# Reading the interface of a TerB minibinder

The target is the tellurite resistance protein TerB from Pseudomonadota.

Target sequence: MLEWLKTNAAKARETLTTEVAKFKNRTFMEAVANGCALIAAADGVIQSEEKMKMVGFINHSPELKVFSLTDVIKVFTDACAKFEFDFQIGQAEALKTISKIKGKDGEARLLVRVCIAIGGSDGNFDDKEKAACRLICVELGLNPADFEL

Starting binder: SEDEEEKRFLKRMARFARREASILKEEKERLEAEGAEKYKEEIEDLEKRINFFRVVELFALLILANV

In silico complex, binder last:
Amino acid sequence: MLEWLKTNAAKARETLTTEVAKFKNRTFMEAVANGCALIAAADGVIQSEEKMKMVGFINHSPELKVFSLTDVIKVFTDACAKFEFDFQIGQAEALKTISKIKGKDGEARLLVRVCIAIGGSDGNFDDKEKAACRLICVELGLNPADFEL
Amino acid sequence: SEDEEEKRFLKRMARFARREASILKEEKERLEAEGAEKYKEEIEDLEKRINFFRVVELFALLILANV
Repeated sequence: MLEWLKTNAAKARETLTTEVAKFKNRTFMEAVANGCALIAAADGVIQSEEKMKMVGFINHSPELKVFSLTDVIKVFTDACAKFEFDFQIGQAEALKTISKIKGKDGEARLLVRVCIAIGGSDGNFDDKEKAACRLICVELGLNPADFEL
Repeated sequence: SEDEEEKRFLKRMARFARREASILKEEKERLEAEGAEKYKEEIEDLEKRINFFRVVELFALLILANV
């Protein structure tokens, strides 16, 4: 199982970056940011120290002070902060943002595949990560069985 | 340009996340060598922290592909 996930994750990652490049819109990238946060939180508590290291890196990057119009990174850090504050609130808010791409079939299916690849990236796609991906499917109006969830 | 500055930041962000994950992985491997069962809880905590930075790296690369 571990080797299968590593092999499939690597192939999926290569394909996913190519496909993500085709969808140049803010709404999709905000959904990706919230999907990432939901998967990171599904495995356990998002540690304040690690979040603060990332926030510190972002806040001390002069590039962002000038070019903040497409700052999907702030969307991700805000989502992580909500999960740290209250998991149920974080989850509800992430799914609300994700739902904005409901009906855009290509984008919605790609988001699910991205989340699966992220969840499997440590070689252990556990029940909590699978459950998170199923929630995303249901929110997007997709059938989890189509993704072997 | 704005696009070039954004790409530069995303590349730095991906490298930052990879480095943080690597530092934590070295600590995890050190504890495993000292006693995997003795440090089981610490090792599990490090795995979660490593995973967070792996998610950050993948996220940065996905945004970079979209810029």

All structures and outcomes here are computed predictions, unverified by experiment.

## Variant 1: asparagine in place of Phe53

The starting binder is our first parent, the design to beat. Its Phe53, on helix 2, rests against target Glu50 and Lys53. True or false: asparagine here would favor binding.

Result: False; it is predicted to disfavor binding strongly. No reliable pose emerges, perhaps because a small amide cannot cover those long side chains as a ring does.

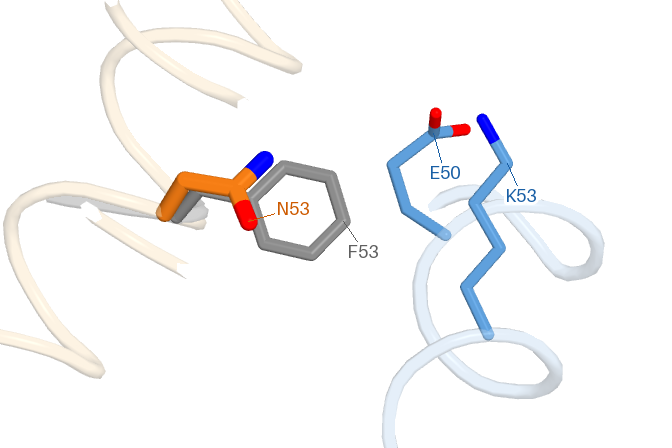
Asparagine in place of Phe53, overlaid on the parent's pose near target Glu50 and Lys53, with the old side chain gray, the new orange and target residues blue. Each close-up shows one of several predicted models, with close polar atoms joined by dashes; the text goes by what most predictions agree on, which may be fewer bonds.

## Variant 2: lysine in place of Arg8, aspartate in place of Phe53

Binder Arg8 only grazes target Glu63, while Phe53 meets target Glu50 and Lys53. Are these substitutions tolerated without loss of affinity?

Result: No, predicted affinity falls steeply. The binder's placement becomes uncertain. Aspartate removes the ring and may repel Glu50, though its effect is not isolated.

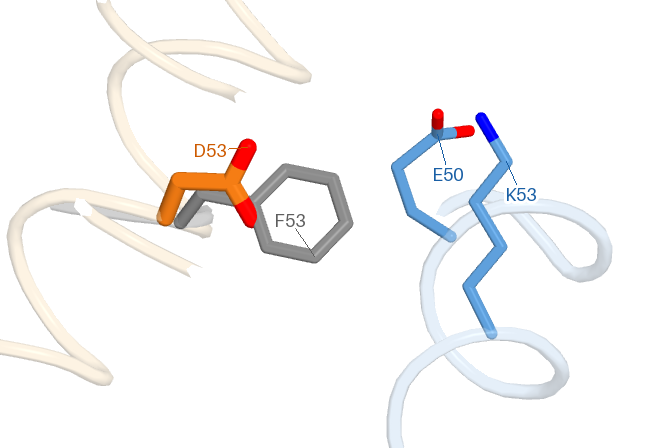
Aspartate in place of Phe53, overlaid on the parent's pose near target Glu50 and Lys53.

## Variant 3: methionine in place of Arg49

Binder Arg49, on helix 2, touches target Gln47 and forms a salt bridge with target Glu50. Is methionine affinity-enhancing, affinity-reducing or affinity-neutral?

Result: Strongly affinity-reducing, by prediction. No dependable complex appears, suggesting that the positive charge matters beside this acidic patch.

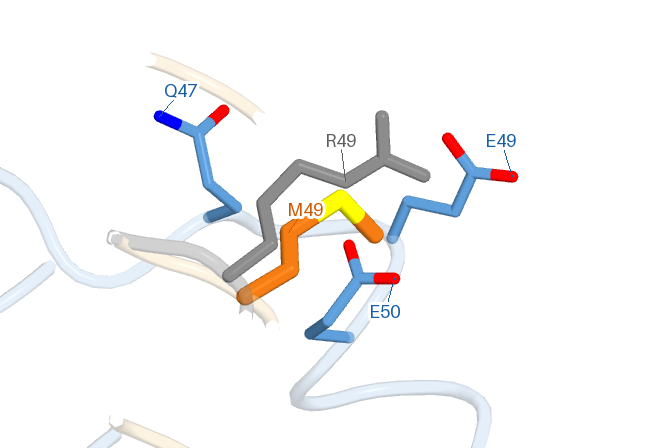
Methionine in place of Arg49, overlaid on the parent's pose near target Gln47, Glu49 and Glu50.

## Variant 4: tryptophan in place of Leu62

Binder Leu62, late in helix 2, lies against target Thr17 and Val20. True or false: tryptophan would favor binding.

Result: False; modelled binding is far weaker. The pose is unresolved, and the double ring may simply be too bulky here.

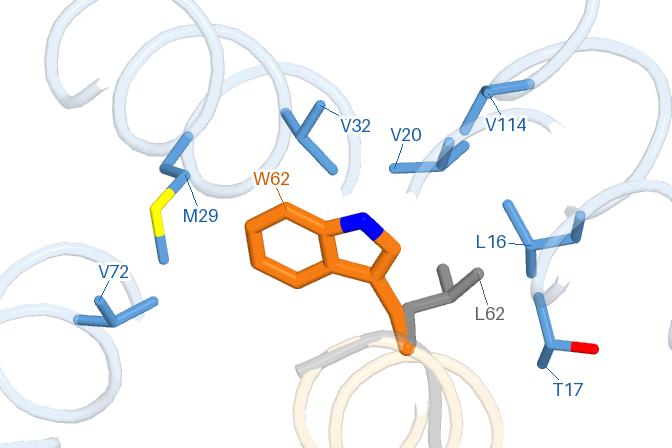
Tryptophan in place of Leu62, near target Thr17, Val20 and Met29.

## Variant 5: leucine in place of both Phe53 and Phe59

Binder Phe53 covers target Glu50 and Lys53; binder Phe59 sits among target Ala33, Cys36, Val72, Ile73 and Phe76. Are two leucines tolerated?

Result: No, much of the computed affinity is lost. The binder cannot be placed reliably. Leucine probably offers too little surface, but either substitution could be responsible.

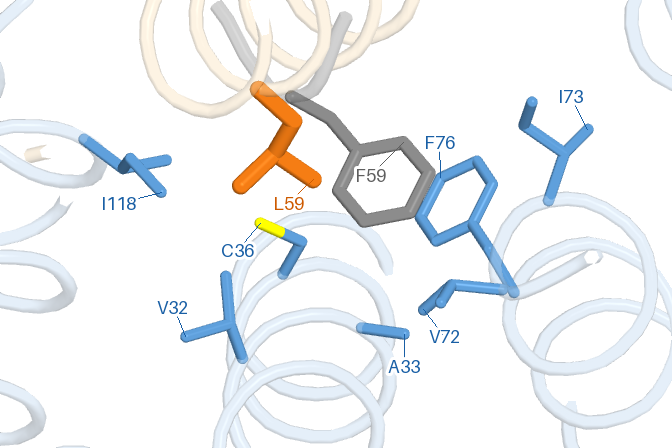
Leucine in place of Phe59, overlaid on the parent's pose near target Ala33, Cys36 and Phe76.

## Variant 6: tryptophan in place of Phe53

Consider binder Phe53 again, against target Glu50 and Lys53. How would you categorise tryptophan's effect on affinity?

Result: Affinity-enhancing, by prediction, and this variant becomes the parent. Trp53 keeps both contacts, reaches target Met54 and hydrogen-bonds to Glu50. A broader ring bearing an NH plausibly suits this partly polar surface. Elsewhere, binder Ile63 gains target Leu69, while binder Leu10 and Phe16 lose target Ile73 and Met54, respectively.

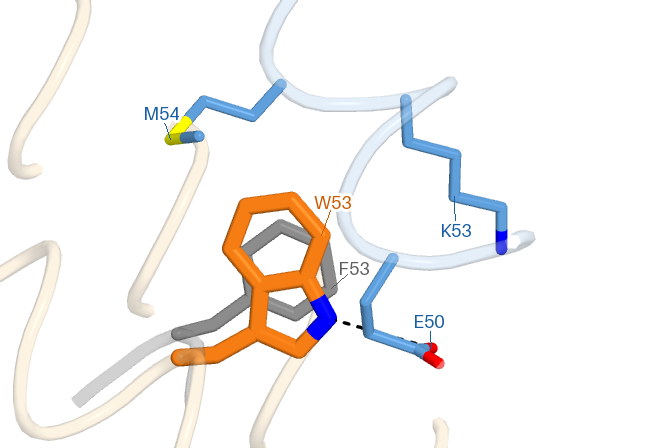
Tryptophan in place of Phe53, beside target Glu50, Lys53 and Met54.

## Variant 7: tyrosine in place of Arg49

Binder Arg49 now touches target Gln47 and pairs with target Glu49 and Glu50, though the target's positive Lys53 is close. True or false: tyrosine would favor binding.

Result: False; binding is expected to weaken greatly. No trustworthy pose is found. As with methionine, losing the charge pairing is the likely cost.

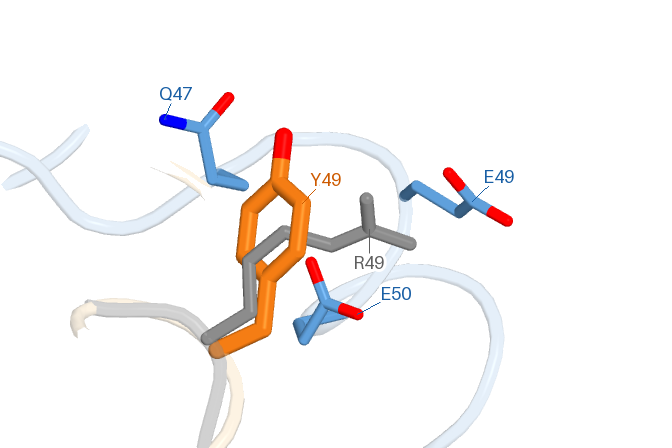
Tyrosine in place of Arg49, overlaid on the parent's pose near target Gln47, Glu49 and Glu50.

## Variant 8: tyrosine in place of Met13

Binder Met13, on helix 1, contacts target Phe57. Is tyrosine tolerated without loss of affinity?

Result: Yes, and predicted affinity even improves, so Tyr13 is carried forward. It keeps Phe57 and adds target Ile58, probably covering this hydrophobic patch more fully. Elsewhere, binder Arg54 gains a salt bridge to target Glu129, and some other contacts drop away.

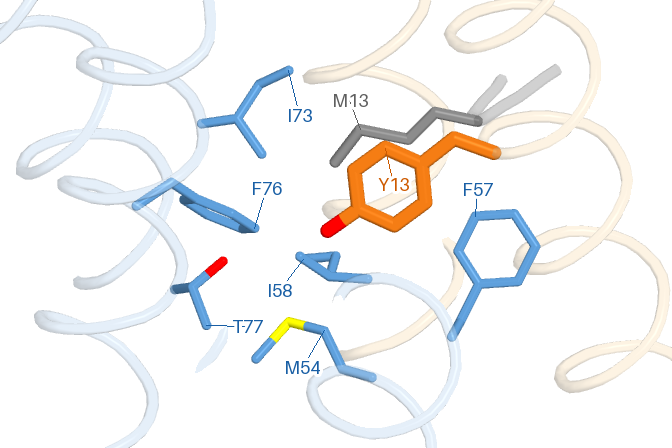
Tyrosine in place of Met13, near target Met54, Phe57 and Ile58.

## Variant 9: leucine in place of Phe59

Binder Phe59 occupies the pocket lined by target Ala33, Cys36, Val72, Ile73 and Phe76. Is leucine alone enhancing, reducing or neutral?

Result: Sharply affinity-reducing in the model. Leu59 retains Ala33, Cys36 and Phe76 but misses Val72 and Ile73. Being hydrophobic is apparently insufficient unless the side chain also spans the pocket.

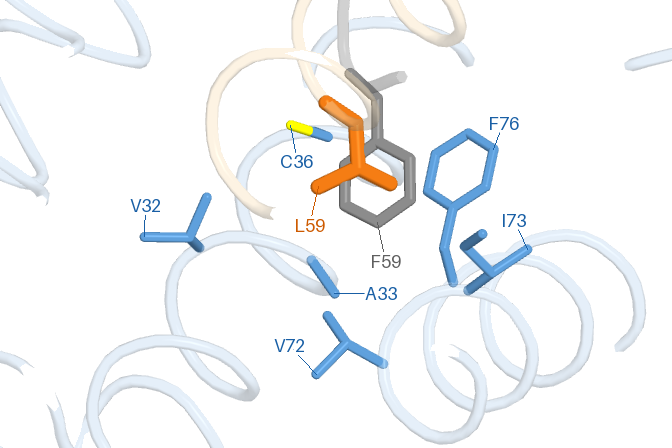
Leucine in place of Phe59, among target Ala33, Cys36, Val72, Ile73 and Phe76.

## Variant 10: methionine in place of Leu58, valine in place of Ile63

On binder helix 2, Leu58 touches target Ile118 and Ile63 touches target Leu69. True or false: this pair would favor binding.

Result: True, as predicted, and both substitutions join the parent. Met58 keeps Ile118 and adds target Arg13, while Val63 meets target Met29 instead of Leu69. Methionine's flexible reach or valine's compactness may improve the fit; neither can take sole credit.

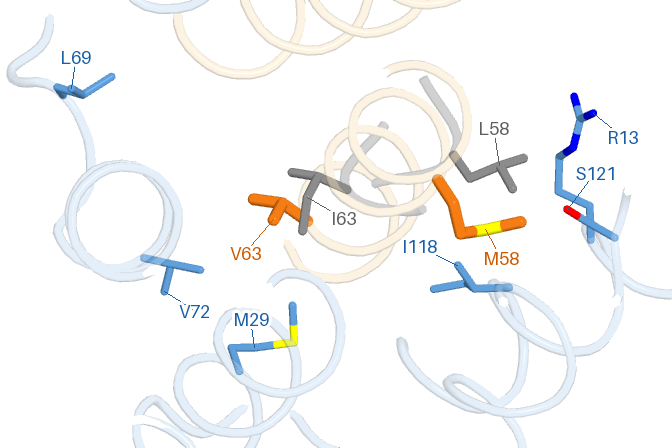
Methionine in place of Leu58 and valine in place of Ile63, near target Arg13, Met29, Leu69 and Ile118.

## Variant 11: leucine in place of Trp53

Binder Trp53 lies across target Glu50, Lys53 and Met54. Is leucine tolerated?

Result: No, computed affinity drops heavily. Leu53 keeps Glu50 and Met54 but loses target Lys53, and contacts shift along both binder helices. This fits a preference for a broad aromatic face here.

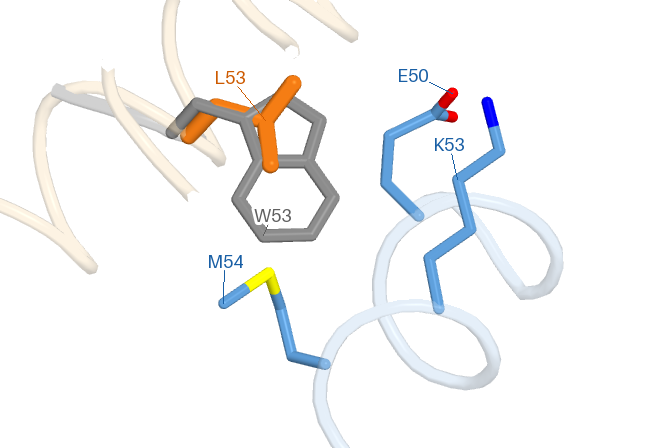
Leucine in place of Trp53, beside target Glu50, Lys53 and Met54.

## Variant 12: phenylalanine in place of Glu6, methionine in place of Phe16

On binder helix 1, Glu6 touches target Phe67 and Thr70, and Phe16 touches target Lys53 and Phe57. How would you categorise the pair?

Result: Strongly affinity-reducing, by prediction. The binder adopts a different pose, with Phe6 against target Val20, Phe23 and Lys24, and Met16 lacking a steady partner. Losing one ring may loosen the original fit, or gaining another may favor a competing one.

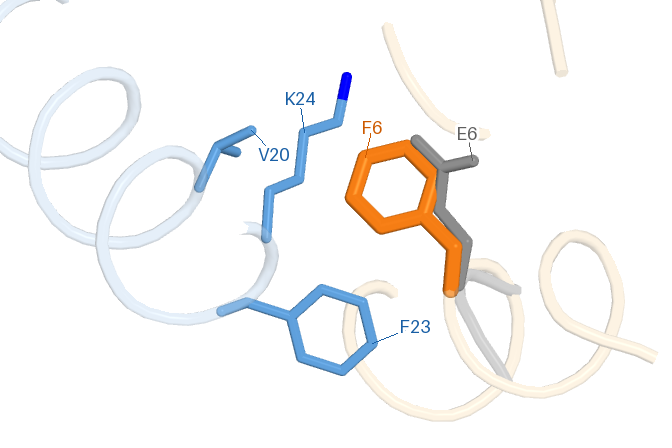
Phenylalanine in place of Glu6, near target Val20, Phe23 and Lys24, with the parent overlaid on the new pose.

## Variant 13: valine in place of Asn51, phenylalanine in place of Ala65

Binder Asn51 just brushes target Ile39, Ala40 and Glu129; binder Ala65 touches target Thr17. True or false: these substitutions would favor binding.

Result: False; predicted binding is essentially unaffected, and the parent stays. Val51 remains marginal and Phe65 still meets only Thr17, so the added hydrophobic surface seemingly finds little to cover.

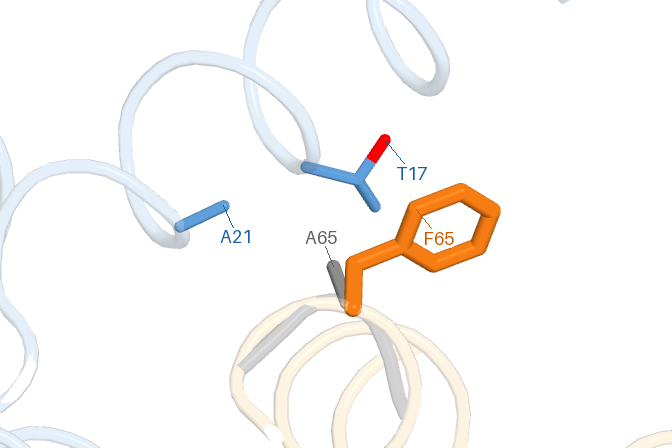
Phenylalanine in place of Ala65, near target Thr17 and Ala21.

## Variant 14: leucine in place of Phe9, methionine in place of Tyr13

Binder Phe9 nestles among target Phe57, Ile58, Ser61, Glu63, Phe67, Leu69 and Ile73. Binder Tyr13 meets target Met54, Phe57 and Ile58. Is the pair tolerated?

Result: No, modelled affinity declines. Leu9 reaches only target Phe57, Glu63 and Leu64, while Met13 touches target Phe57 and Ile73. Undoing the earlier gain at position 13 probably contributes, leaving leucine's share unclear.

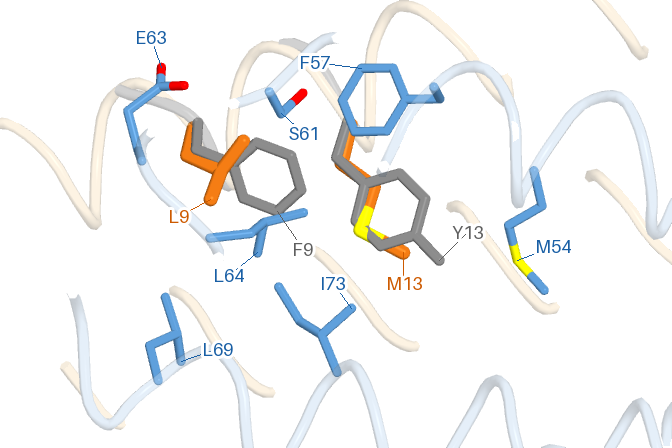
Leucine in place of Phe9 and methionine in place of Tyr13, near target Phe57, Glu63 and Ile73.

## Variant 15: isoleucine in place of Leu10, glycine in place of Val55

Binder Leu10 touches target Ile73; binder Val55 sits against target Cys36, Ala40 and Ile118. Is this pair enhancing, reducing or neutral?

Result: Greatly affinity-reducing, as computed. Ile10 makes no consistent contact, and Gly55 scarcely reaches Ile118. Neighboring binder Arg54 loses target Ser121 and Asp122. Glycine may leave a cavity and loosen the helix, although isoleucine could also contribute.

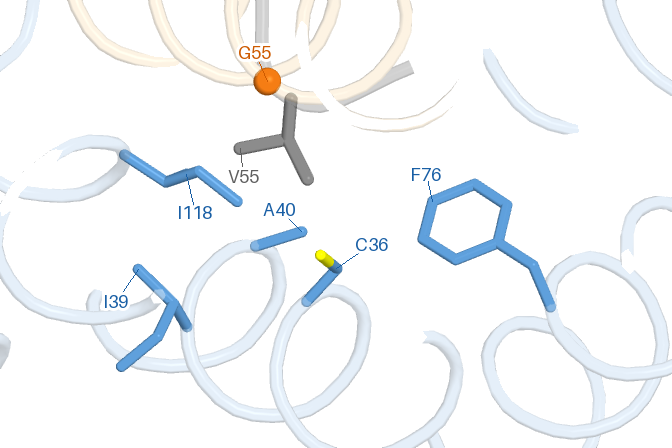
Glycine in place of Val55, near target Cys36, Ala40 and Ile118.

## Variant 16: arginine in place of Glu6, isoleucine in place of Asp45

Binder Glu6 contacts target Phe67 and Thr70; binder Asp45 hydrogen-bonds to target Gln47. True or false: this pair would favor binding.

Result: False; expected binding is about the same, and the parent is retained. Arg6 keeps Phe67 and forms a salt bridge with target Asp71, while Ile45 loses the hydrogen bond. The effects may cancel, or both may be small.

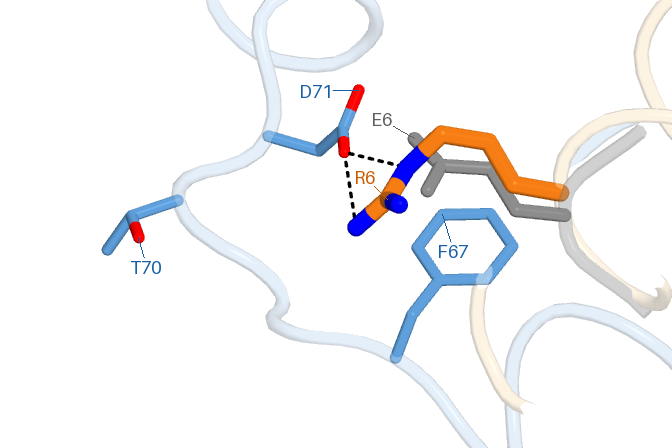
Arginine in place of Glu6, near target Phe67, Thr70 and Asp71.

## Variant 17: leucine in place of Arg8, tyrosine in place of Phe59

Binder Arg8 skims target Glu63; binder Phe59 fills the pocket around target Cys36 and Phe76. Are these substitutions tolerated?

Result: No, the predicted loss of affinity is large. No pose is convincing. Burying a hydroxyl in a nonpolar pocket is a plausible cause, but the position 8 substitution cannot be excluded.

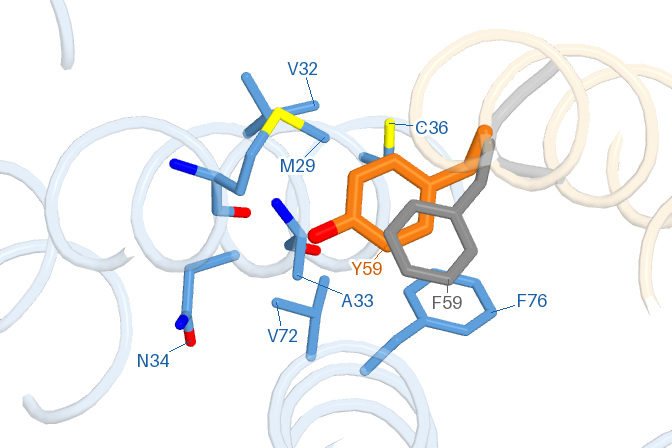
Tyrosine in place of Phe59, overlaid on the parent's pose near target Ala33, Cys36, Val72 and Phe76.

## What does TerB want from a binder?

The best design overall is variant 10: SEDEEEKRFLKRYARFARREASILKEEKERLEAEGAEKYKEEIEDLEKRINFWRVVEMFALLVLANV

It carries Tyr13, Trp53, Met58 and Val63, and is predicted to bind far better than the start, with a confidently modelled interface.

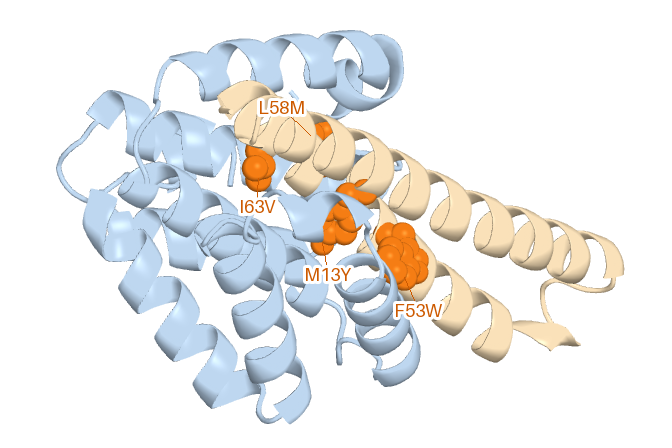
The final complex, with the target pale blue, the binder pale orange and side chains that differ from the start as orange spheres.

The predictions favor aromatic side chains matched to their surroundings. On binder helix 2, that means phenylalanine at 59 for the nonpolar pocket and tryptophan at 53 across target Glu50, Lys53 and Met54. On helix 1, it means tyrosine at 13 against target Phe57 and Ile58, flanked by binder Phe9 and Phe16, whose support comes only from paired substitutions.

Around these rings, they favor arginine at binder position 49 for target Glu49 and Glu50, and moderately sized hydrophobic residues: binder Leu62 and, on paired evidence, Val55, Met58 and Val63.

They argue against shrinking the rings at 53 or 59, removing the charge at 49, or putting tryptophan at 62, and less directly against glycine at 55 or tyrosine at 59. Binder positions 45, 51 and 65 appear more permissive, but the substitutions tried there bring no predicted gain.